The binder covers an exposed strand of a family 25 carbohydrate binding module from a Eubacteriales protein, along with the largely hydrophobic surface and loops beside it.

Target: MTKSLNAFTFSAPIQGVQVKPLKQDGKEIAVRYNGMLNQQGARQVWLHGGFGEGESWQEVKDYLMERTEEGWEQTVDIKDSQLNFCFRDDAQNWDNNSGVNWIYRIT

Starting minibinder: SPEVLAAVKARIKKLADSLKARAKLLRQESPNIYGFELLDEKGNRISSVSYNAKNGKIFIFEQKQ

Predicted structure:
Amino acid sequence: MTKSLNAFTFSAPIQGVQVKPLKQDGKEIAVRYNGMLNQQGARQVWLHGGFGEGESWQEVKDYLMERTEEGWEQTVDIKDSQLNFCFRDDAQNWDNNSGVNWIYRIT
Amino acid sequence: SPEVLAAVKARIKKLADSLKARAKLLRQESPNIYGFELLDEKGNRISSVSYNAKNGKIFIFEQKQ
């Protein structure tokens, strides 16, 4: 029996950020960050994420990212159908994509 | 199959039109997974799309428009 282990690849970058779905339903993703905080030498990067389509993000959470050869990475479980996210370092510097953030959604 | 690909392209075109973008098929990632990018009028990538033809799910990575 042959199974596809992972049919997806990392997306082309949008403002230094890439995503890769890890499950067929898209509700687990890998996020890779190589944006301005990394370019400025951040020692720690967190993904700041919340769910929902509205202006108010729901269940906001910070995910400590791991530094890899390919950038800062973390796995995120998606509640419902949309993750909104941005990034921060340990010195209160933020990369929120000039205020528009990043979105991953399942339709 | 040519019929499946045509249906996938039609659905992705509808998505692209709603975003005032054009879709470019990058490649078939696997038998059921199609990857597209959506480009604005200047050719800049605004979205990266994965379509799963087996279950009909579309995964969209983007920045808010």
């Amino acid at each position: 029996m042959t199974k596809s282990l992972n049919a997806f690849t990392f997306s082309a970058p949008i403002q230094g950020v890439q995503v890769k779905p890890l499950k067929q339903d898209g509700k687990e993703i890998a996020v890779r960050y190589n944006g301005m905080l990394n370019q400025q030498g951040a020692r720690q990067v967190w993904l700041h994420g919340g769910f929902g389509e509205g202006e108010s993000w729901q269940e906001v959470k910070d995910y400590l990212m791991e530094r890899t050869e390919e950038g800062w990475e973390q796995t995120v479980d998606i509640k419902d159908s949309q993750l909104n996210f941005c990034f921060r370092d340990d010195a209160q510097n933020w990369d929120n994509n000039s205020g528009v953030n990043w979105i991953y959604r399942i339709t | 199959s040519p019929e499946v690909l045509a249906a996938v392209k039609a659905r992705i075109k509808k998505l692209a039109d709603s975003l005032k973008a054009r879709a470019k098929l990058l490649r078939q990632e696997s038998p059921n997974i199609y990857g597209f990018e959506l480009l604005d009028e200047k050719g800049n990538r605004i979205s990266s799309v994965s379509y799963n033809a087996k279950n009909g799910k579309i995964f969209i990575f983007e920045q808010k428009q």

Binder residues 58–62 pair, backbone to backbone, with target residues 103–107. Every structure, gain, loss and tie here is estimated by computer rather than measured. Each design changes the binder of the baseline, the best design so far, and changes carry forward only where stated.

## Design 1

Loop residue R45 touches target A12 and hydrogen-bonds to P13's backbone. What does R45K do?

Prediction: It ranks about the same. Lysine makes no lasting contact, suggesting that arginine's interactions are dispensable.

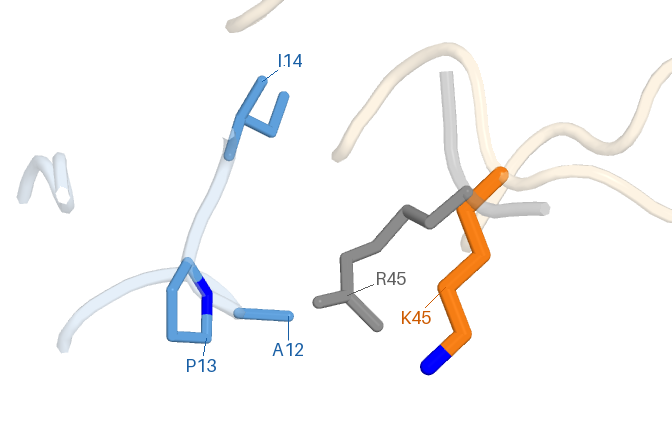
R45K near A12, P13 and I14, with the old side chain gray, the new orange and target residues blue. Throughout, dashed lines are the polar contacts of just the one model drawn; the description keeps to bonds found in a majority of the models.

## Design 2

R45 meets target A12 and P13, while loop residue K64 grazes target V100, N101 and I103. How does R45M+K64H fare?

Prediction: It is a comparable predicted binder. M45 rests on target A12 and I14, and H64 on I103, without evident benefit.

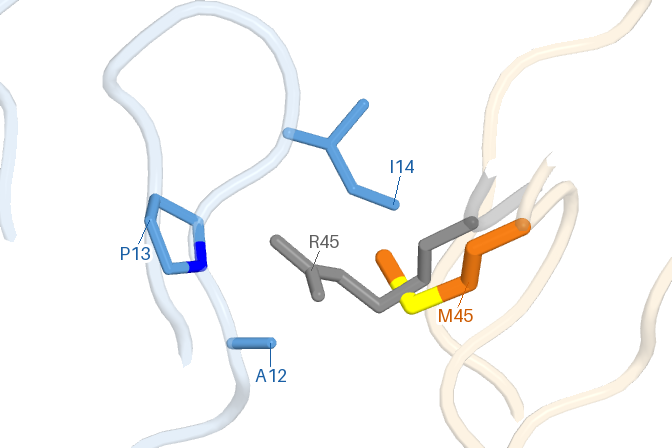
R45M beside target A12, P13 and I14.

## Design 3

First-strand E29 hydrogen-bonds to target T9. What follows from E29V?

Prediction: The ranking hardly moves. Valine contacts target F8 and T9 while binder S50 leaves F8, perhaps an even trade.

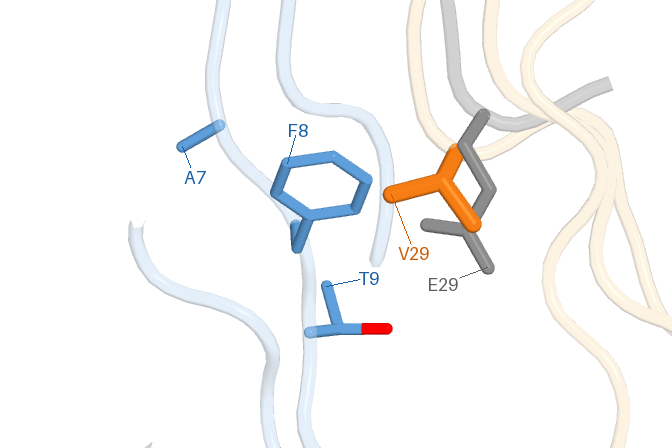
E29V near target A7, F8 and T9.

## Design 4

F59, on the pairing strand, nestles among target F8, P21, D25, G26, Y104 and I106; R45 meets A12 and P13. What about R45Q+F59A?

Prediction: Binding is expected to be similar. A59 retains only Y104, Q45 grazes A12, and hydrogen bonds to target Q24 disappear. New contacts, including binder S30 with target N6 and binder K57 with I106, may compensate.

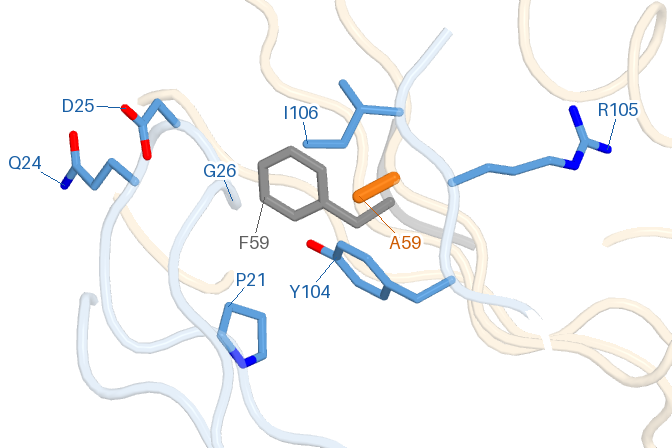
F59A among target P21, D25, G26, Y104 and I106.

## Design 5

E62 pairs with and leans on target I103, and forms a salt bridge with R105. How does E62W compare?

Prediction: It ranks far lower, with no reliable binding arrangement. Lost charge pairing and added bulk are plausible causes.

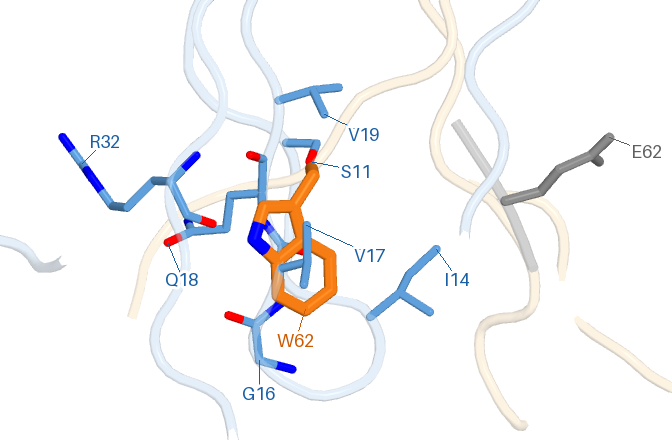
E62W overlaid on the baseline pose, with target I14, V17 and V19.

## Design 6

Third-strand S48 brushes target S11, A12 and I14; pairing-strand K57 brushes I106 and T107. What does S48A+K57L do?

Prediction: It is expected to be a much stronger binder and becomes the baseline. L57 settles against target D25 and I106, A48 still makes only glancing contact, and binder R45 reaches I14. Extra hydrophobic burial may help, though neither change is tested alone.

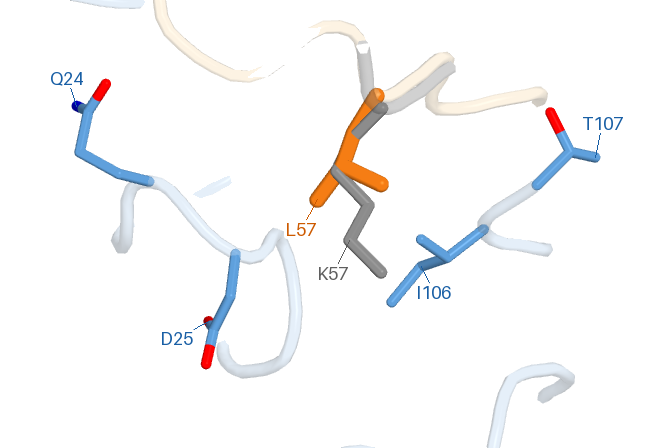
K57L beside target Q24, D25, I106 and T107.

## Design 7

F59's ring spans the target patch around F8, P21 and Y104. What happens with F59L?

Prediction: It is a far poorer predicted binder. Leucine keeps only Y104, and binder N52 loses its bond to target Q24's backbone. Lost ring contacts cannot be the whole explanation, since alanine is tolerated alongside R45Q on the earlier baseline.

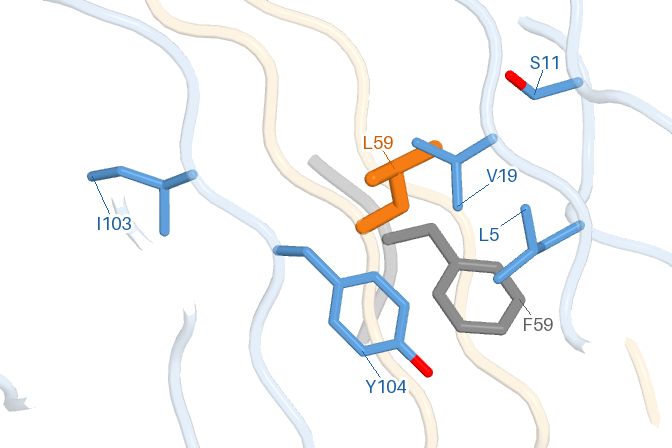
F59L with target V19, I103 and Y104, the old binder overlaid on the new pose.

## Design 8

I60 pairs with target R105's backbone and lies against that residue. Where does I60D rank?

Prediction: It ranks much lower, despite keeping the pairing and gaining a salt bridge to R105. Aspartate probably sacrifices nonpolar contact and suits a strand poorly.

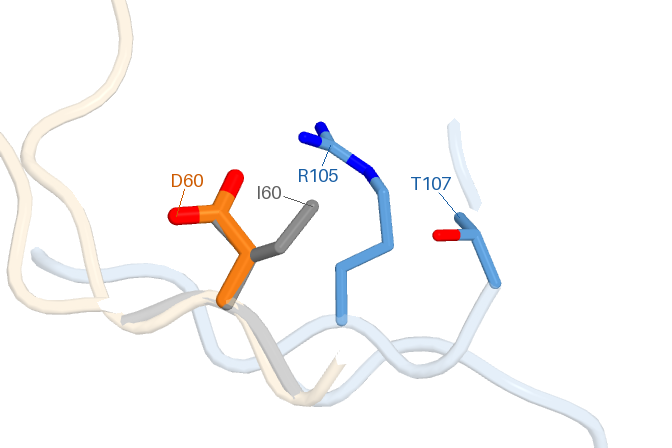
I60D beside target R105 and T107.

## Design 9

Q63, ending the pairing strand, touches target I14 and hydrogen-bonds to N97; K64 contacts V100 and I103. How does Q63H+K64H fare?

Prediction: A weaker binder is expected. H63 keeps both partners and adds target Q15, while H64 keeps only I103. Losing V100 might matter, but the contacts offer no clear explanation.

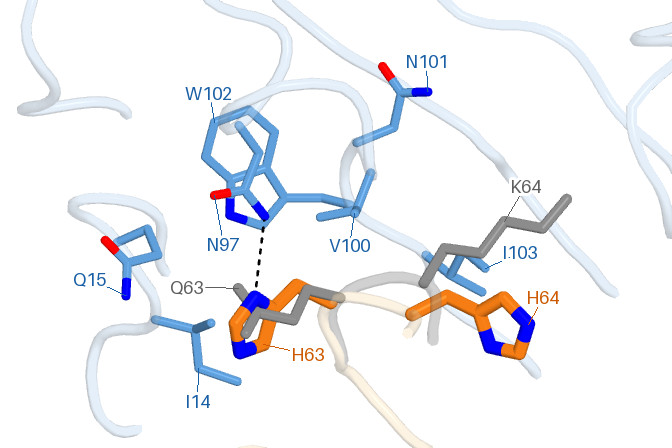
Q63H+K64H near target I14, Q15, N97, V100 and I103.

## Design 10

I60 meets target R105 through both backbone and side chain. What does I60V do?

Prediction: The ranking is essentially unchanged. Valine preserves both interactions, suggesting that a nonpolar, beta-branched residue supplies what aspartate lacks.

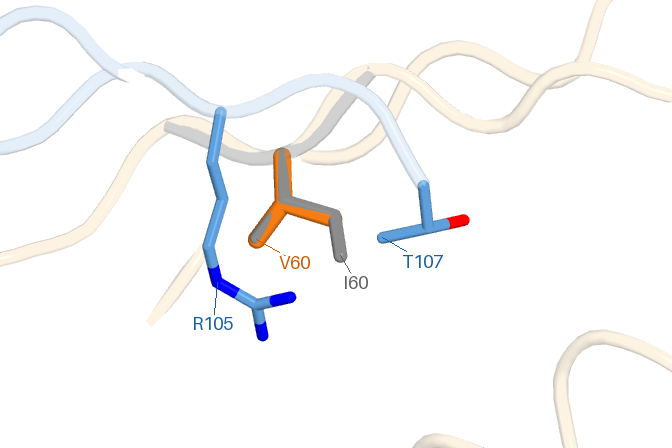
I60V beside target R105 and T107.

## Design 11

First-strand L26 skims target A12, and Q63 contacts I14 and N97. What follows from L26Q+Q63F?

Prediction: This is a much poorer predicted binder, whose placement is uncertain. Phenylalanine cannot replace glutamine's side-chain hydrogen bonding, but either change could be responsible.

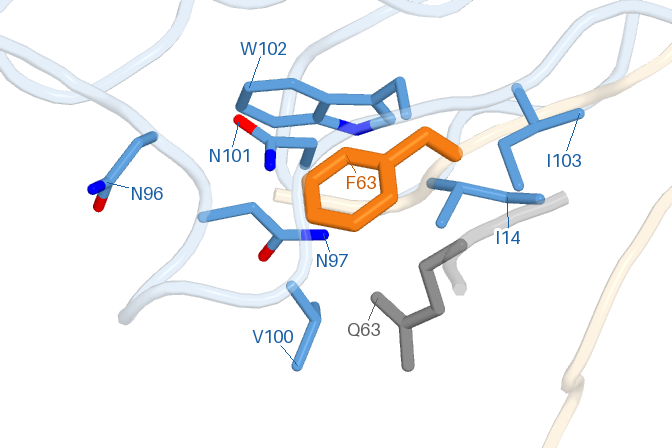
Q63F overlaid on the baseline pose, with target I14, N97 and W102.

## Design 12

E29 hydrogen-bonds to target T9; pairing-strand F61 sits among target I14, V17, V19, F85 and W102. How does E29V+F61Y compare?

Prediction: It ranks far lower, and no dependable complex emerges. E29V alone is neutral on the earlier baseline, so suspicion falls on placing tyrosine's hydroxyl in a hydrophobic pocket.

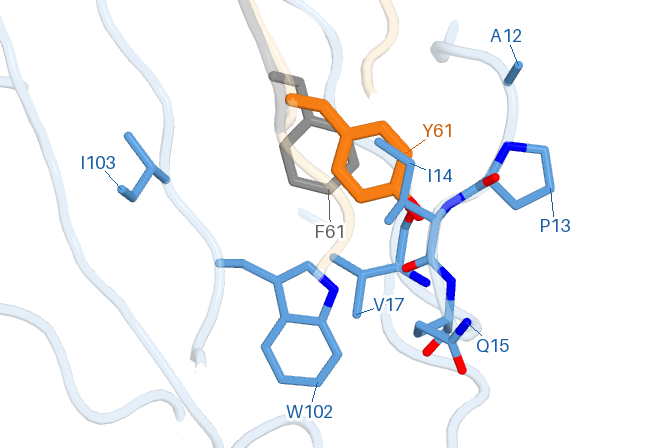
F61Y overlaid on the baseline pose, with target I14, V17 and W102.

## Design 13

In the binder's loops, N32 hydrogen-bonds to target L5 and N6, and N55 to Q24's backbone. What about N32S+N55Q?

Prediction: Much weaker binding is expected, with no trustworthy arrangement. These bonds may depend on side-chain length, though the two effects cannot be separated.

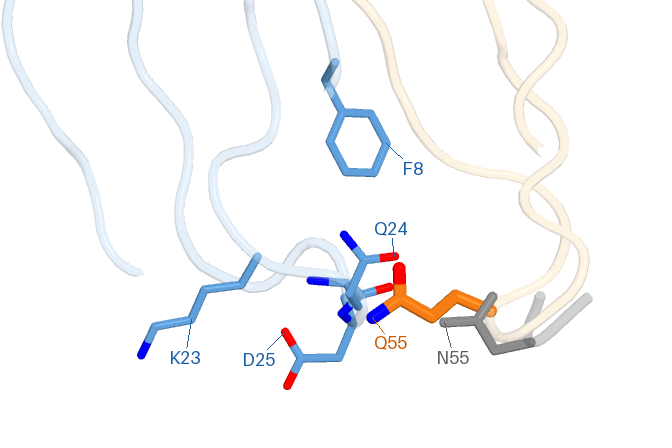
N55Q overlaid on the baseline pose, with target K23, Q24 and D25.

## Design 14

E62 lies along target I103 and pairs its charge with R105. Where does E62I rank?

Prediction: It ranks far lower. Isoleucine retains I103 but loses the salt bridge, and the binder sheds contacts with target Q24 and I106. Together with E62W, this suggests that the negative charge matters.

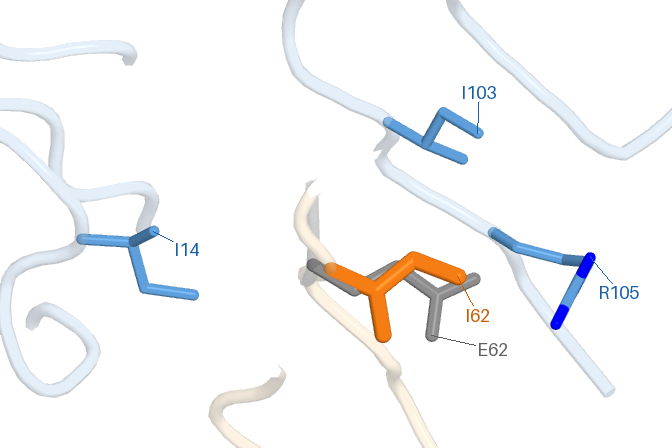
E62I near target I14, I103 and R105.

## Design 15

F61 occupies the pocket lined by target I14, V17, V19, F85 and W102. What does F61L do?

Prediction: It is a better predicted binder and becomes the baseline. Leucine trades target W102 for Q18, while binder R27, A48 and I58 gain contacts with F10, A12 and T107, respectively. A smaller, fully nonpolar side chain may let the binder seat more snugly.

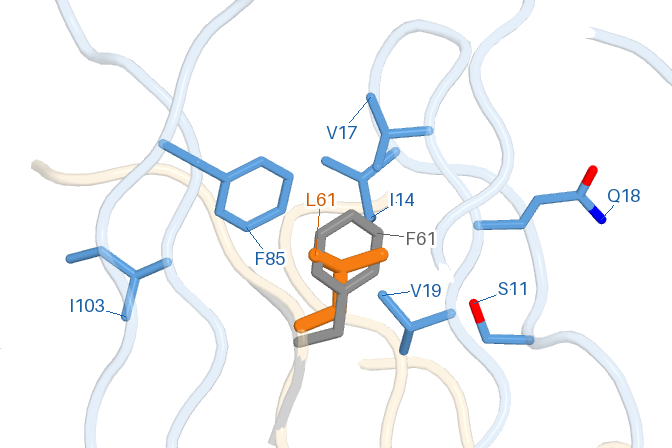
F61L among target I14, V17, Q18, V19 and F85.

## Design 16

Second-strand I33 rests on target N6 and F8, and F59 covers the patch around F8 and Y104. How does I33W+F59L fare?

Prediction: It is expected to be a far weaker binder and cannot be placed reliably. F59L alone is already costly on the previous baseline, leaving tryptophan's role unclear.

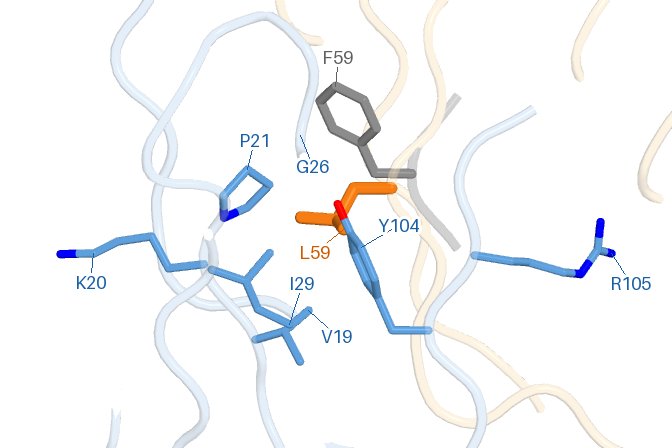
F59L overlaid on the baseline pose, with target P21, G26 and Y104.

## Design 17

Third-strand N52 hydrogen-bonds to target Q24's backbone and side chain; K64 touches I103. What follows from N52R+K64Q?

Prediction: It ranks much lower. R52 still engages Q24 but loses the backbone bond, while Q64 keeps I103 and adds a backbone bond to target V100. Binder S30 and N32 lose bonds to target L5 and N6. These losses may outweigh the gains, though neither change is isolated.

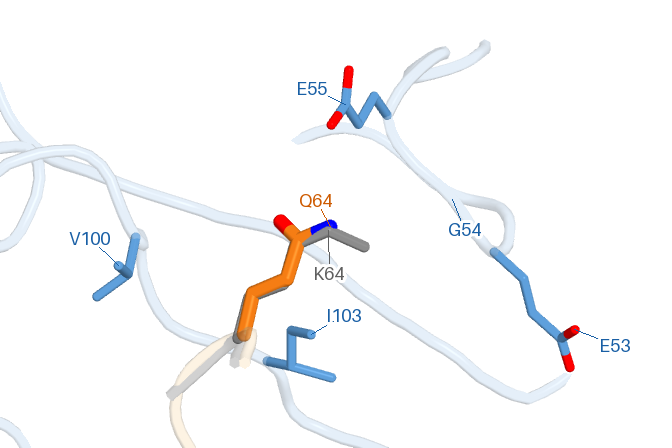
K64Q near target V100 and I103.

## What the target wants

The best design carries S48A+K57L+F61L and ranks far higher than the start, with a confidently modelled interface.

Final minibinder: SPEVLAAVKARIKKLADSLKARAKLLRQESPNIYGFELLDEKGNRISAVSYNAKNGLIFILEQKQ

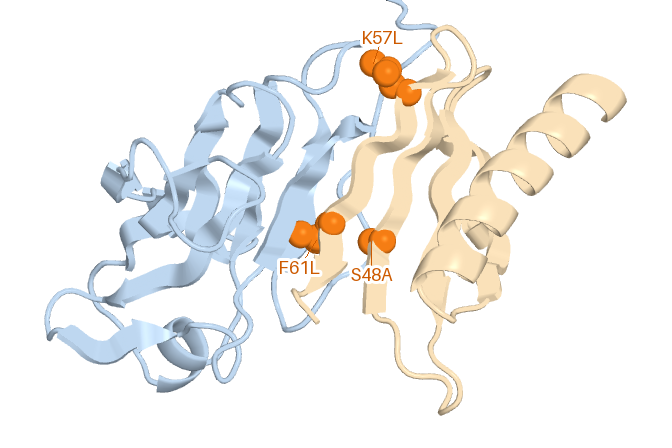
The final complex, with the target pale blue, the binder pale orange and the side chains of S48A+K57L+F61L as orange spheres.

The predictions favor a binder strand paired with target I103, R105 and T107. Along it, they favor leucine at 57 against target I106 (tested only with A48), phenylalanine at 59 on this baseline, isoleucine or valine at 60, leucine in the hydrophobic pocket at 61, and glutamate at 62 facing target R105.

Around that strand, they favor keeping the binder's hydrogen-bonding amides N32, N52, N55 and Q63, although the evidence comes from paired changes. Binder positions 29 and 45 appear tolerant in the starting design. The changes to avoid are leucine at 59, aspartate at 60, hydrophobic replacements at 62 and, probably, tyrosine at 61.